Researcher: A methionine in a loop of the target, a Neisseria toxin-antitoxin system protein, is surrounded by side chains of the starting nanobody. Here are both chains, each numbered sequentially, without an antibody scheme.

Target: MTHNSKQAERQRRYEKRIATIQASKYGLMNNSKWAKIFRLITEYTGVVEARAKILGDEYLYSMKLEIYADTLSSSESYSTNLRGYTADGMAGPLKLAEIEYIIVTLPPNIDHETLLLIIHQSGQYEIEIQADTLIVYGWK

Starting nanobody: EVQLVESGGGLVQTGDSLRLSCAASGSTDGINLMAWFRQAPGKQRELVARVVDPRPDYYADFAKVRFTISRDTAKQTVYLQMSSLRPEDTAVYYCAVDANLVDYWGQGTQVTVSS

Predicted complex (target, then binder):
């Protein structure tokens, strides 16, 4: 069994585990809603990074509040298989459909009531603010 | 606190191979994720590859075929094996670690690939 075969099997098992967890929870987001709320947060607060809790994983991964953008250079082959992923943070692109929730640390000058109003005017989101932390839920 | 010591960079020719190493020391029991990034002059820093259990290894498209990331957990060391190097791979390569919700970065090691 080659290294690529072993990685493919790990990927398949990972995907089956995620699907099982998703079947036991309620999805609250889609890719369009994630893209919109990332934009609202970054434009209003200036914050460009967050921490993400991924389904089935206890760790909070560093992530960018940005959707993966297609870019080409003369030396690289183009790939569109990262549609529905965040831009590369330290953990790499994170699949939006696997995000259980994100945690955004807000600067001290941000008016929480105004931020919540802006967010709720753009759509229905399951969100909360605890102290200086905004939480946006993808699954419950 | 985590300290990162990078090694293995240098000047090589097109088609050569190079192995980068990054040893983590200090409070290493909290390390969750280890990664390699690179930054060419005038470009944004970009992820090359990362390893985090239990998730599958990740490689950027330019790295999938030619580069291999590996981790020696006993030594808390991450490696980047680079093959078939091209001038486009010229960059400063950075080791990065996420430990206890804090991101740590190495100082970078220069890789220069001549034609």

How do they meet?

Modeller: That residue, Met90, touches the binder's Leu33, Phe37, Ala96, Asp103 and Trp105. CDR2 lies along the target helix bearing Gln7, Arg10 and Tyr14, while CDR3 meets target Arg51 and Tyr59. All structures and outcomes here are predictions, with no measured affinity behind them.

Researcher: Take that as the reference, and let any design that beats it take over. What about changing binder leucine 33 to glutamine, aspartate 98 to glycine and tyrosine 104 to phenylalanine?

Modeller: It scores far below the reference, with no reliable binding mode. Leu33's nonpolar contact with target Tyr61, Met90 and Ala91 may matter, as may Asp98's salt bridge to target Arg51. Tyr104 has no steady partner.

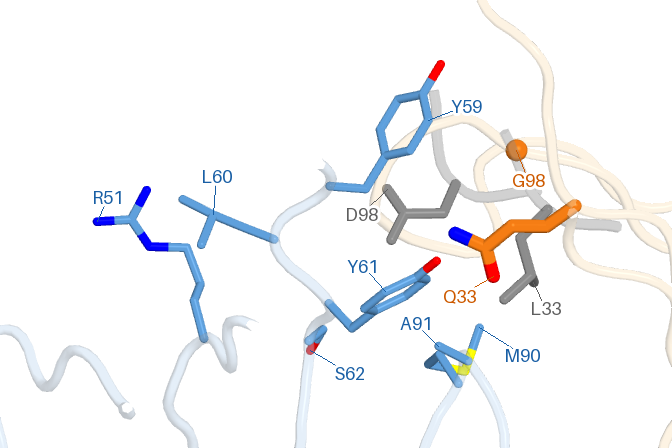
Aspartate 98 to glycine and leucine 33 to glutamine near target Arg51, Tyr59 and Met90, with old side chains gray, new ones orange and target residues blue. Dashes in these pictures mark polar contacts in a single prediction; the description keeps to bonds found in a majority of the models.

Researcher: And arginine 50 to aspartate, aspartate 98 to valine and leucine 101 to glutamine?

Modeller: Far below as well, and its placement is uncertain. In the reference, Arg50 hydrogen-bonds to the backbone of target Ala91, and Leu101 rests against target Arg51, Tyr59 and Leu60. Valine also cannot make Asp98's salt bridge.

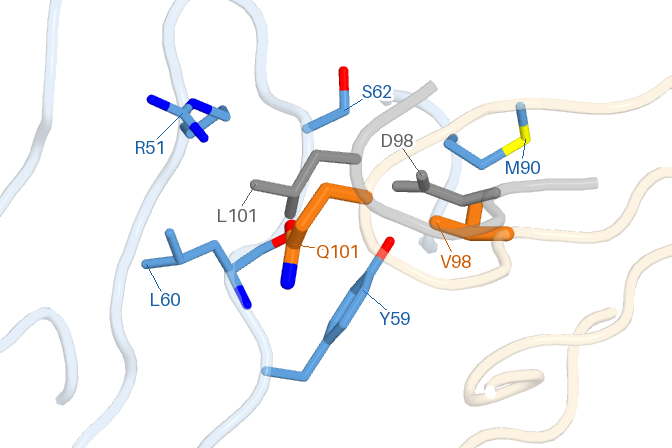
Leucine 101 to glutamine and aspartate 98 to valine beside target Arg51, Tyr59 and Leu60.

Researcher: Proline 54 to glutamate, aspartate 103 to lysine and tyrosine 104 to tryptophan?

Modeller: This design scores far below the reference and finds no convincing fit. Asp103 pairs with target Arg51, which could repel a lysine, though the replacements cannot be judged separately.

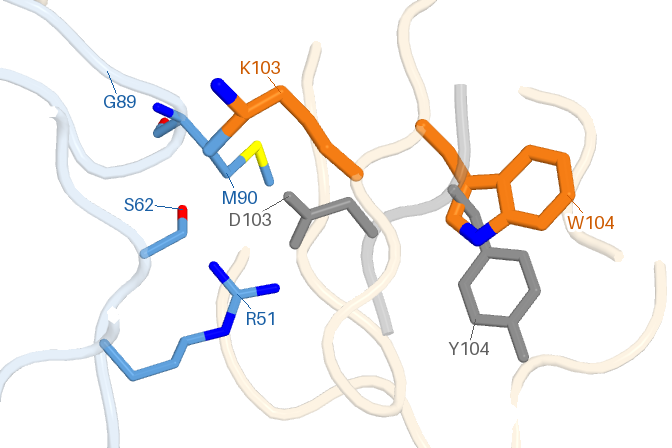
Aspartate 103 to lysine and tyrosine 104 to tryptophan near target Arg51 and Met90.

Researcher: How about aspartate 57 to tyrosine, tyrosine 58 to aspartate and valine 97 to isoleucine?

Modeller: The score falls far below, leaving no trustworthy complex. Binder Asp57 hydrogen-bonds to target Gln7, and Tyr58 lies against target Pro93. Exchanging a small acid and an aromatic ring may suit neither spot.

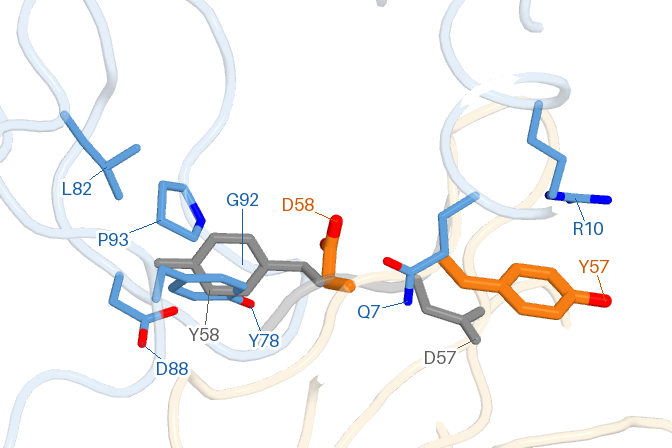
Aspartate 57 to tyrosine and tyrosine 58 to aspartate near target Gln7, Arg10 and Pro93.

Researcher: Alanine 96 to lysine alone?

Modeller: That suffices to score far below the reference, without a dependable pose. Ala96 sits against target Met90, where a long, charged side chain probably lacks both room and a partner.

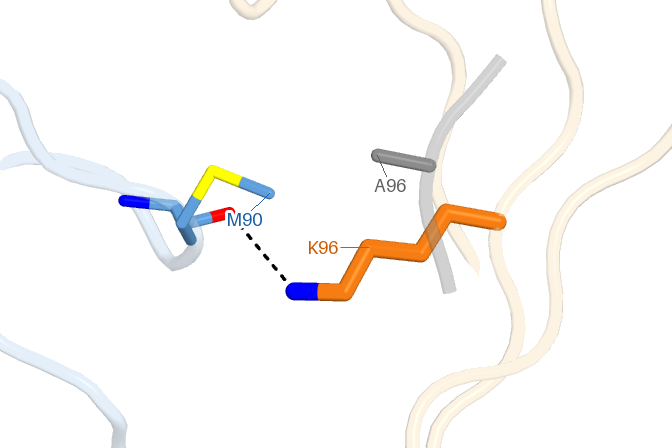
Alanine 96 to lysine beside target Met90.

Researcher: Arginine 55 to tryptophan?

Modeller: It scores far above and becomes the reference. Arg55 touches target Tyr14 and Tyr61, hydrogen-bonding to the former. Tryptophan gives up that bond but also reaches target Ile54 and Leu94, and hydrogen-bonds to target Asp57. This largely hydrophobic pocket seems to prefer a nonpolar occupant.

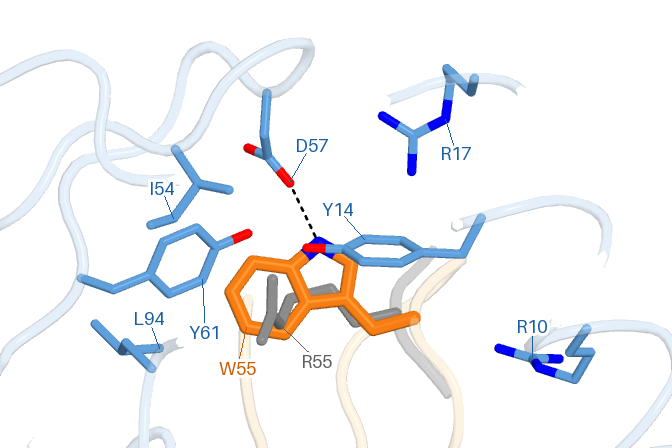
Arginine 55 to tryptophan among target Tyr14, Ile54, Tyr61 and Leu94.

Researcher: Keeping Trp55, what of aspartate 53 to glycine, tyrosine 58 to histidine and aspartate 103 to valine?

Modeller: Far below the reference, with no settled orientation. The replacements remove the acids paired with target Arg10 and Arg51 and shrink the ring against target Gly92 and Pro93. Any of these could contribute.

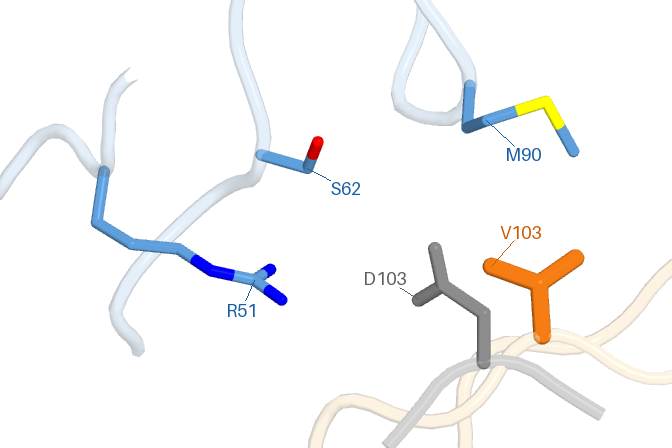
Aspartate 103 to valine near target Arg51, Ser62 and Met90.

Researcher: Aspartate 53 to glutamate, proline 56 to asparagine and aspartate 57 to histidine?

Modeller: These score far below too, and the docking is unreliable. Position 53 stays acidic, but Pro56's contact with target Gln11 and Tyr14 and binder Asp57's bonds to target Gln7 are at risk. Losing proline may also loosen the loop.

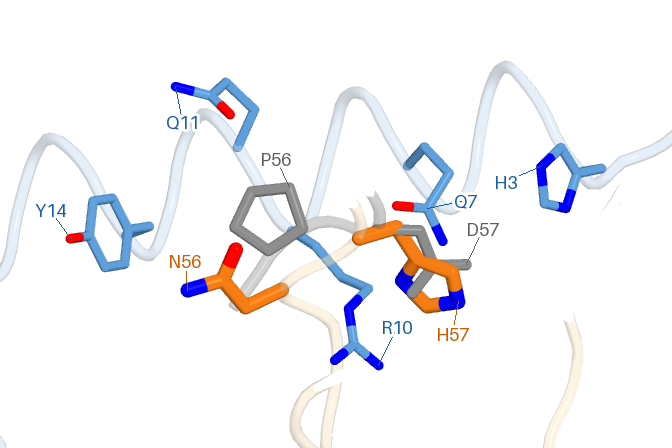
Proline 56 to asparagine and aspartate 57 to histidine, laid onto the earlier design's pose near target Gln7, Gln11 and Tyr14.

Researcher: Proline 54 to tryptophan with valine 102 to arginine?

Modeller: The pair scores above the reference, and both carry forward. Pro54 offers only a backbone hydrogen bond to target Arg10, whereas tryptophan spreads across target Tyr14, Arg17, Gly56 and Asp57, hydrogen-bonding to the last. Binder Asp53 loses its salt bridge. Position 102 hardly meets the target either way, so the ring is the likelier, though unproven, cause.

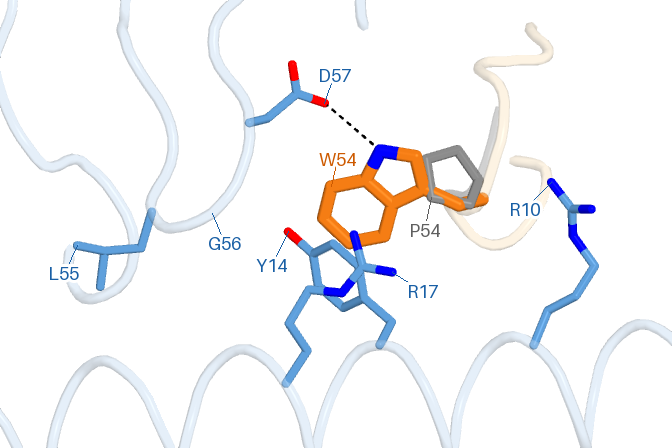
Proline 54 to tryptophan near target Tyr14, Arg17 and Asp57.

Researcher: Adding asparagine 32 to tryptophan and valine 97 to phenylalanine?

Modeller: That lands far below the reference, with no credible binding mode. Asn32 lies against target Tyr59 and Val97 just grazes target Met90. Large rings may crowd the interface or the nanobody itself.

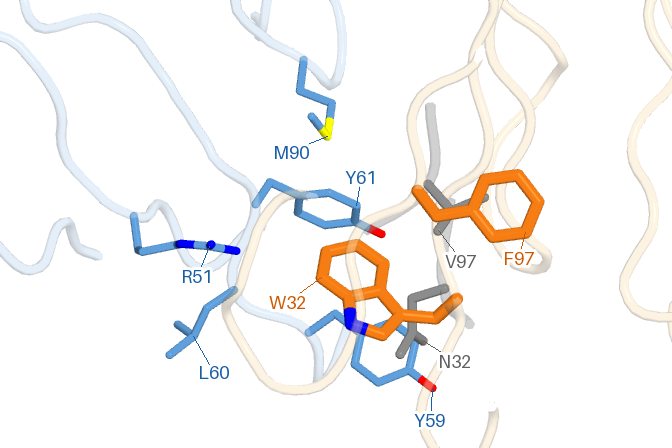
Asparagine 32 to tryptophan and valine 97 to phenylalanine near target Tyr59 and Met90.

Researcher: Just leucine 33 to proline?

Modeller: It scores below the reference. Proline keeps leucine's contacts with target Tyr61, Met90 and Ala91, but binder Asn32 shifts from target Tyr59 to Tyr61, and Trp54 and Asn100 lose hydrogen bonds. Proline's constrained backbone may disturb the surrounding fit.

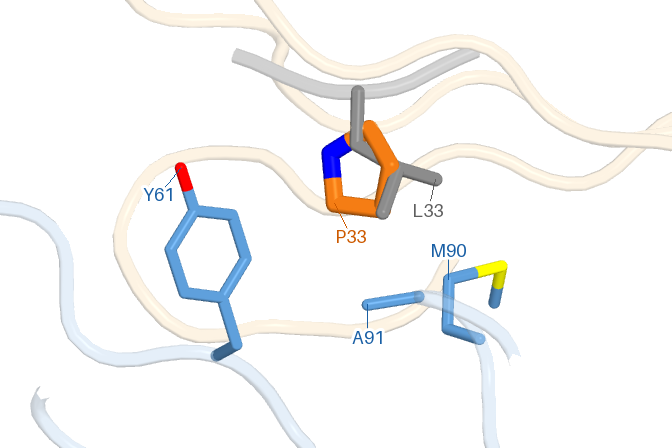
Leucine 33 to proline beside target Tyr61, Met90 and Ala91.

Researcher: Proline 56 to glutamine, tyrosine 58 to leucine and the binder's tyrosine 59 to asparagine?

Modeller: The result scores far below, and no pose is well supported. Binder Tyr59 only brushes target His3, so suspicion falls more on losing Pro56 against the helix and Tyr58 against target Pro93.

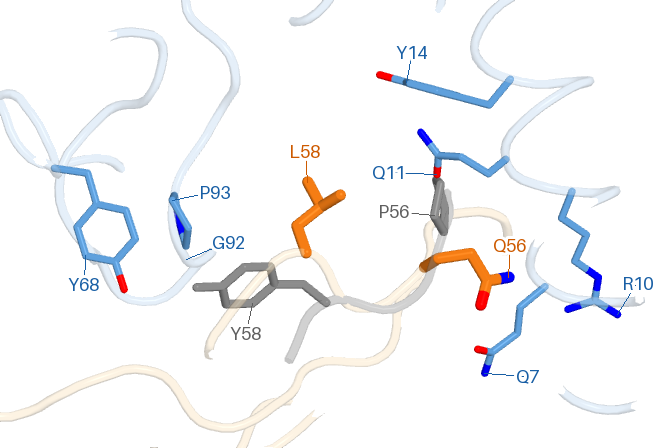
Proline 56 to glutamine and tyrosine 58 to leucine near target Gln11, Tyr14 and Pro93.

Researcher: Asparagine 32 to glycine, tryptophan 55 to methionine and aspartate 103 to glutamate?

Modeller: Together they score above the reference and form the new one. Methionine keeps tryptophan's hydrophobic partners without its hydrogen bonds. Glu103 trades the salt bridge to target Arg51 for a hydrogen bond to target Ser62, and Gly32 largely lets go of target Tyr59. Meanwhile Trp54 reaches target Ile21 and gains hydrogen bonds involving target Arg17 and Leu55. A flexible neighbour might let it settle, but no replacement is isolated.

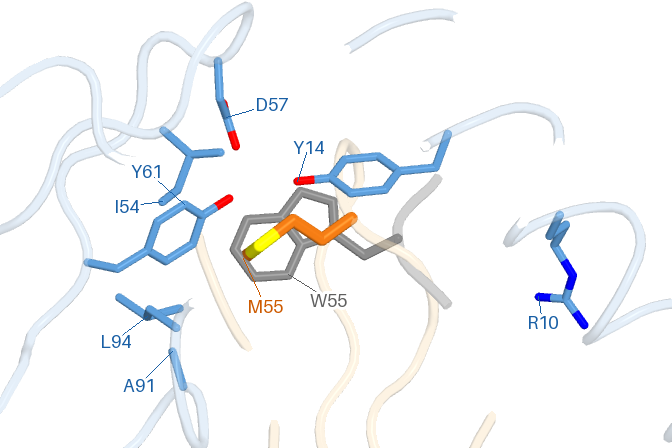
Tryptophan 55 to methionine among target Tyr14, Ile54, Tyr61 and Leu94.

Researcher: From there, glycine 32 to asparagine and tyrosine 58 to asparagine?

Modeller: Far below the reference. Asn32 regains target Tyr59, but Asn58 scarcely reaches target Gly92 and Pro93, and binder Leu33 and Trp54 lose contacts. Earlier references tolerate Asn32, which points toward the missing ring without proving it.

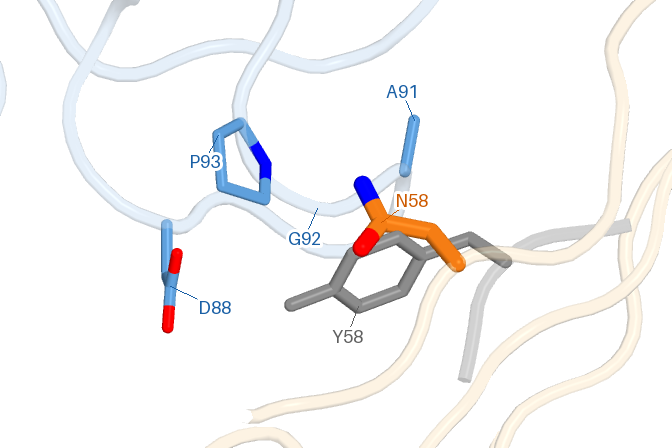
Tyrosine 58 to asparagine beside target Gly92 and Pro93.

Researcher: Alanine 35 to phenylalanine, binder tyrosine 59 to arginine and alanine 99 to valine?

Modeller: This combination scores far below and cannot be placed with confidence. Ala35 sits at the edge of target Met90, where phenylalanine may not fit. Valine might also disturb Ala99's backbone hydrogen bond to target Tyr59.

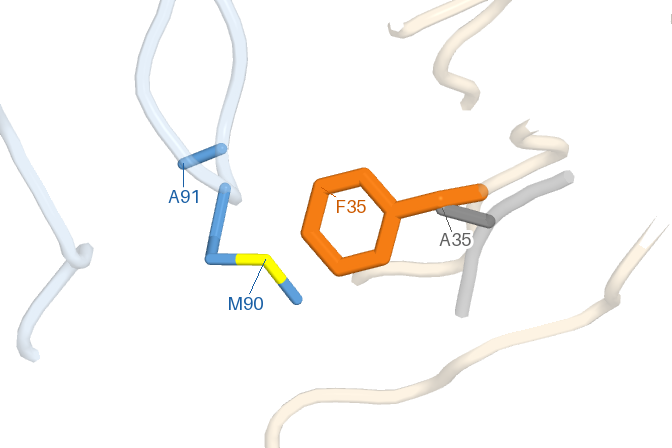
Alanine 35 to phenylalanine near target Met90 and Ala91.

Researcher: Glycine 32 to alanine, tryptophan 54 to proline and leucine 101 to asparagine?

Modeller: They score below the reference. Proline still touches target Tyr14 and Arg17 but abandons Ile21 and the Leu55 loop. Asn101 keeps the backbone bonds to target Arg51 and Tyr59 without leucine's packing. Ala32's contact with target Tyr59 and Asp53's restored salt bridge apparently do not compensate.

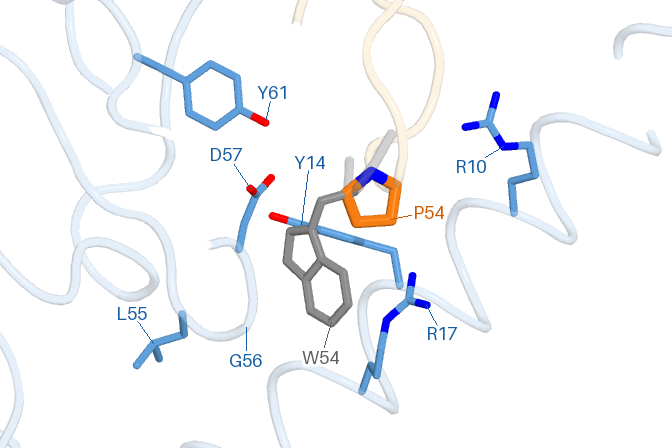
Tryptophan 54 to proline near target Tyr14, Arg17 and Leu55.

Researcher: Proline 56 to phenylalanine with aspartate 57 to glutamine?

Modeller: The score is far below the reference's. Phenylalanine keeps target Tyr14 but loses Gln11, and glutamine forfeits binder Asp57's salt bridge to target Arg10 and backbone bond to target Gln7. Trp54 loses helix contacts too, suggesting that CDR2 is dislodged.

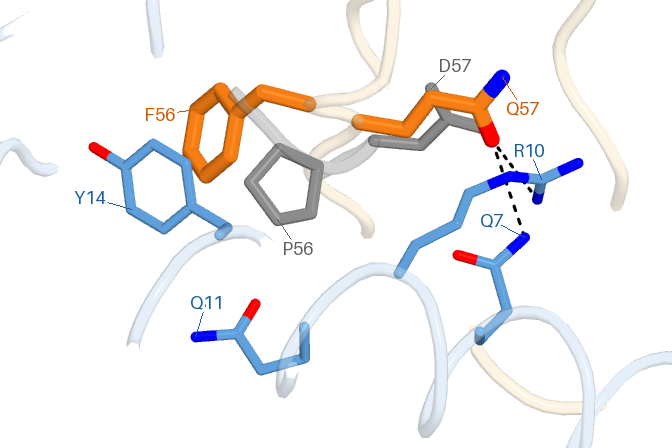
Proline 56 to phenylalanine and aspartate 57 to glutamine near target Gln7, Arg10, Gln11 and Tyr14.

Researcher: Which design is best overall?

Modeller: The reference carrying Gly32, Trp54, Met55, Arg102 and Glu103. It scores far above the start, with a confidently predicted interface.

Its sequence: EVQLVESGGGLVQTGDSLRLSCAASGSTDGIGLMAWFRQAPGKQRELVARVVDWMPDYYADFAKVRFTISRDTAKQTVYLQMSSLRPEDTAVYYCAVDANLREYWGQGTQVTVSS

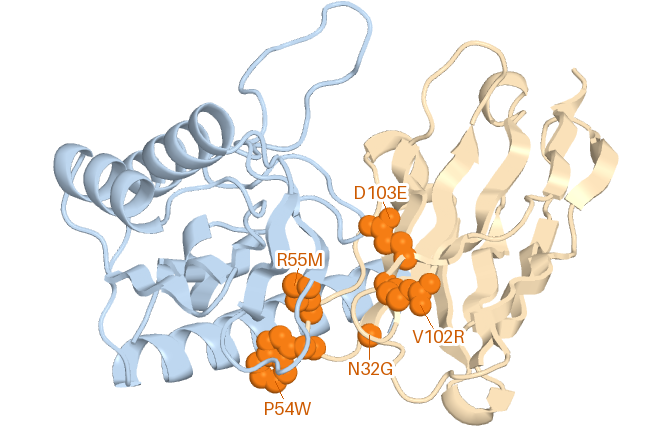
The whole final complex, with the target pale blue, the binder pale orange and side chains that differ from the start as orange spheres.

Researcher: What does this target want from a binder?

Modeller: The predictions favor a hydrophobic side chain at binder position 55, among target Tyr14, Ile54, Tyr61 and Leu94, and probably tryptophan at 54, spanning the helix and adjacent loop. Around target Met90, they favor keeping Leu33 and a small Ala96, with Phe37 and Trp105 alongside.

The evidence from combined replacements is less certain. It supports Pro56 and Asp57 against the helix, Tyr58 over target Pro93, Asp98 and Leu101 at target Arg51 and Tyr59, and an acid at 103. The predictions argue for avoiding lysine at 96 and proline at 33, and more tentatively for avoiding added bulk around target Met90 or the loss of those acids and Tyr58's ring.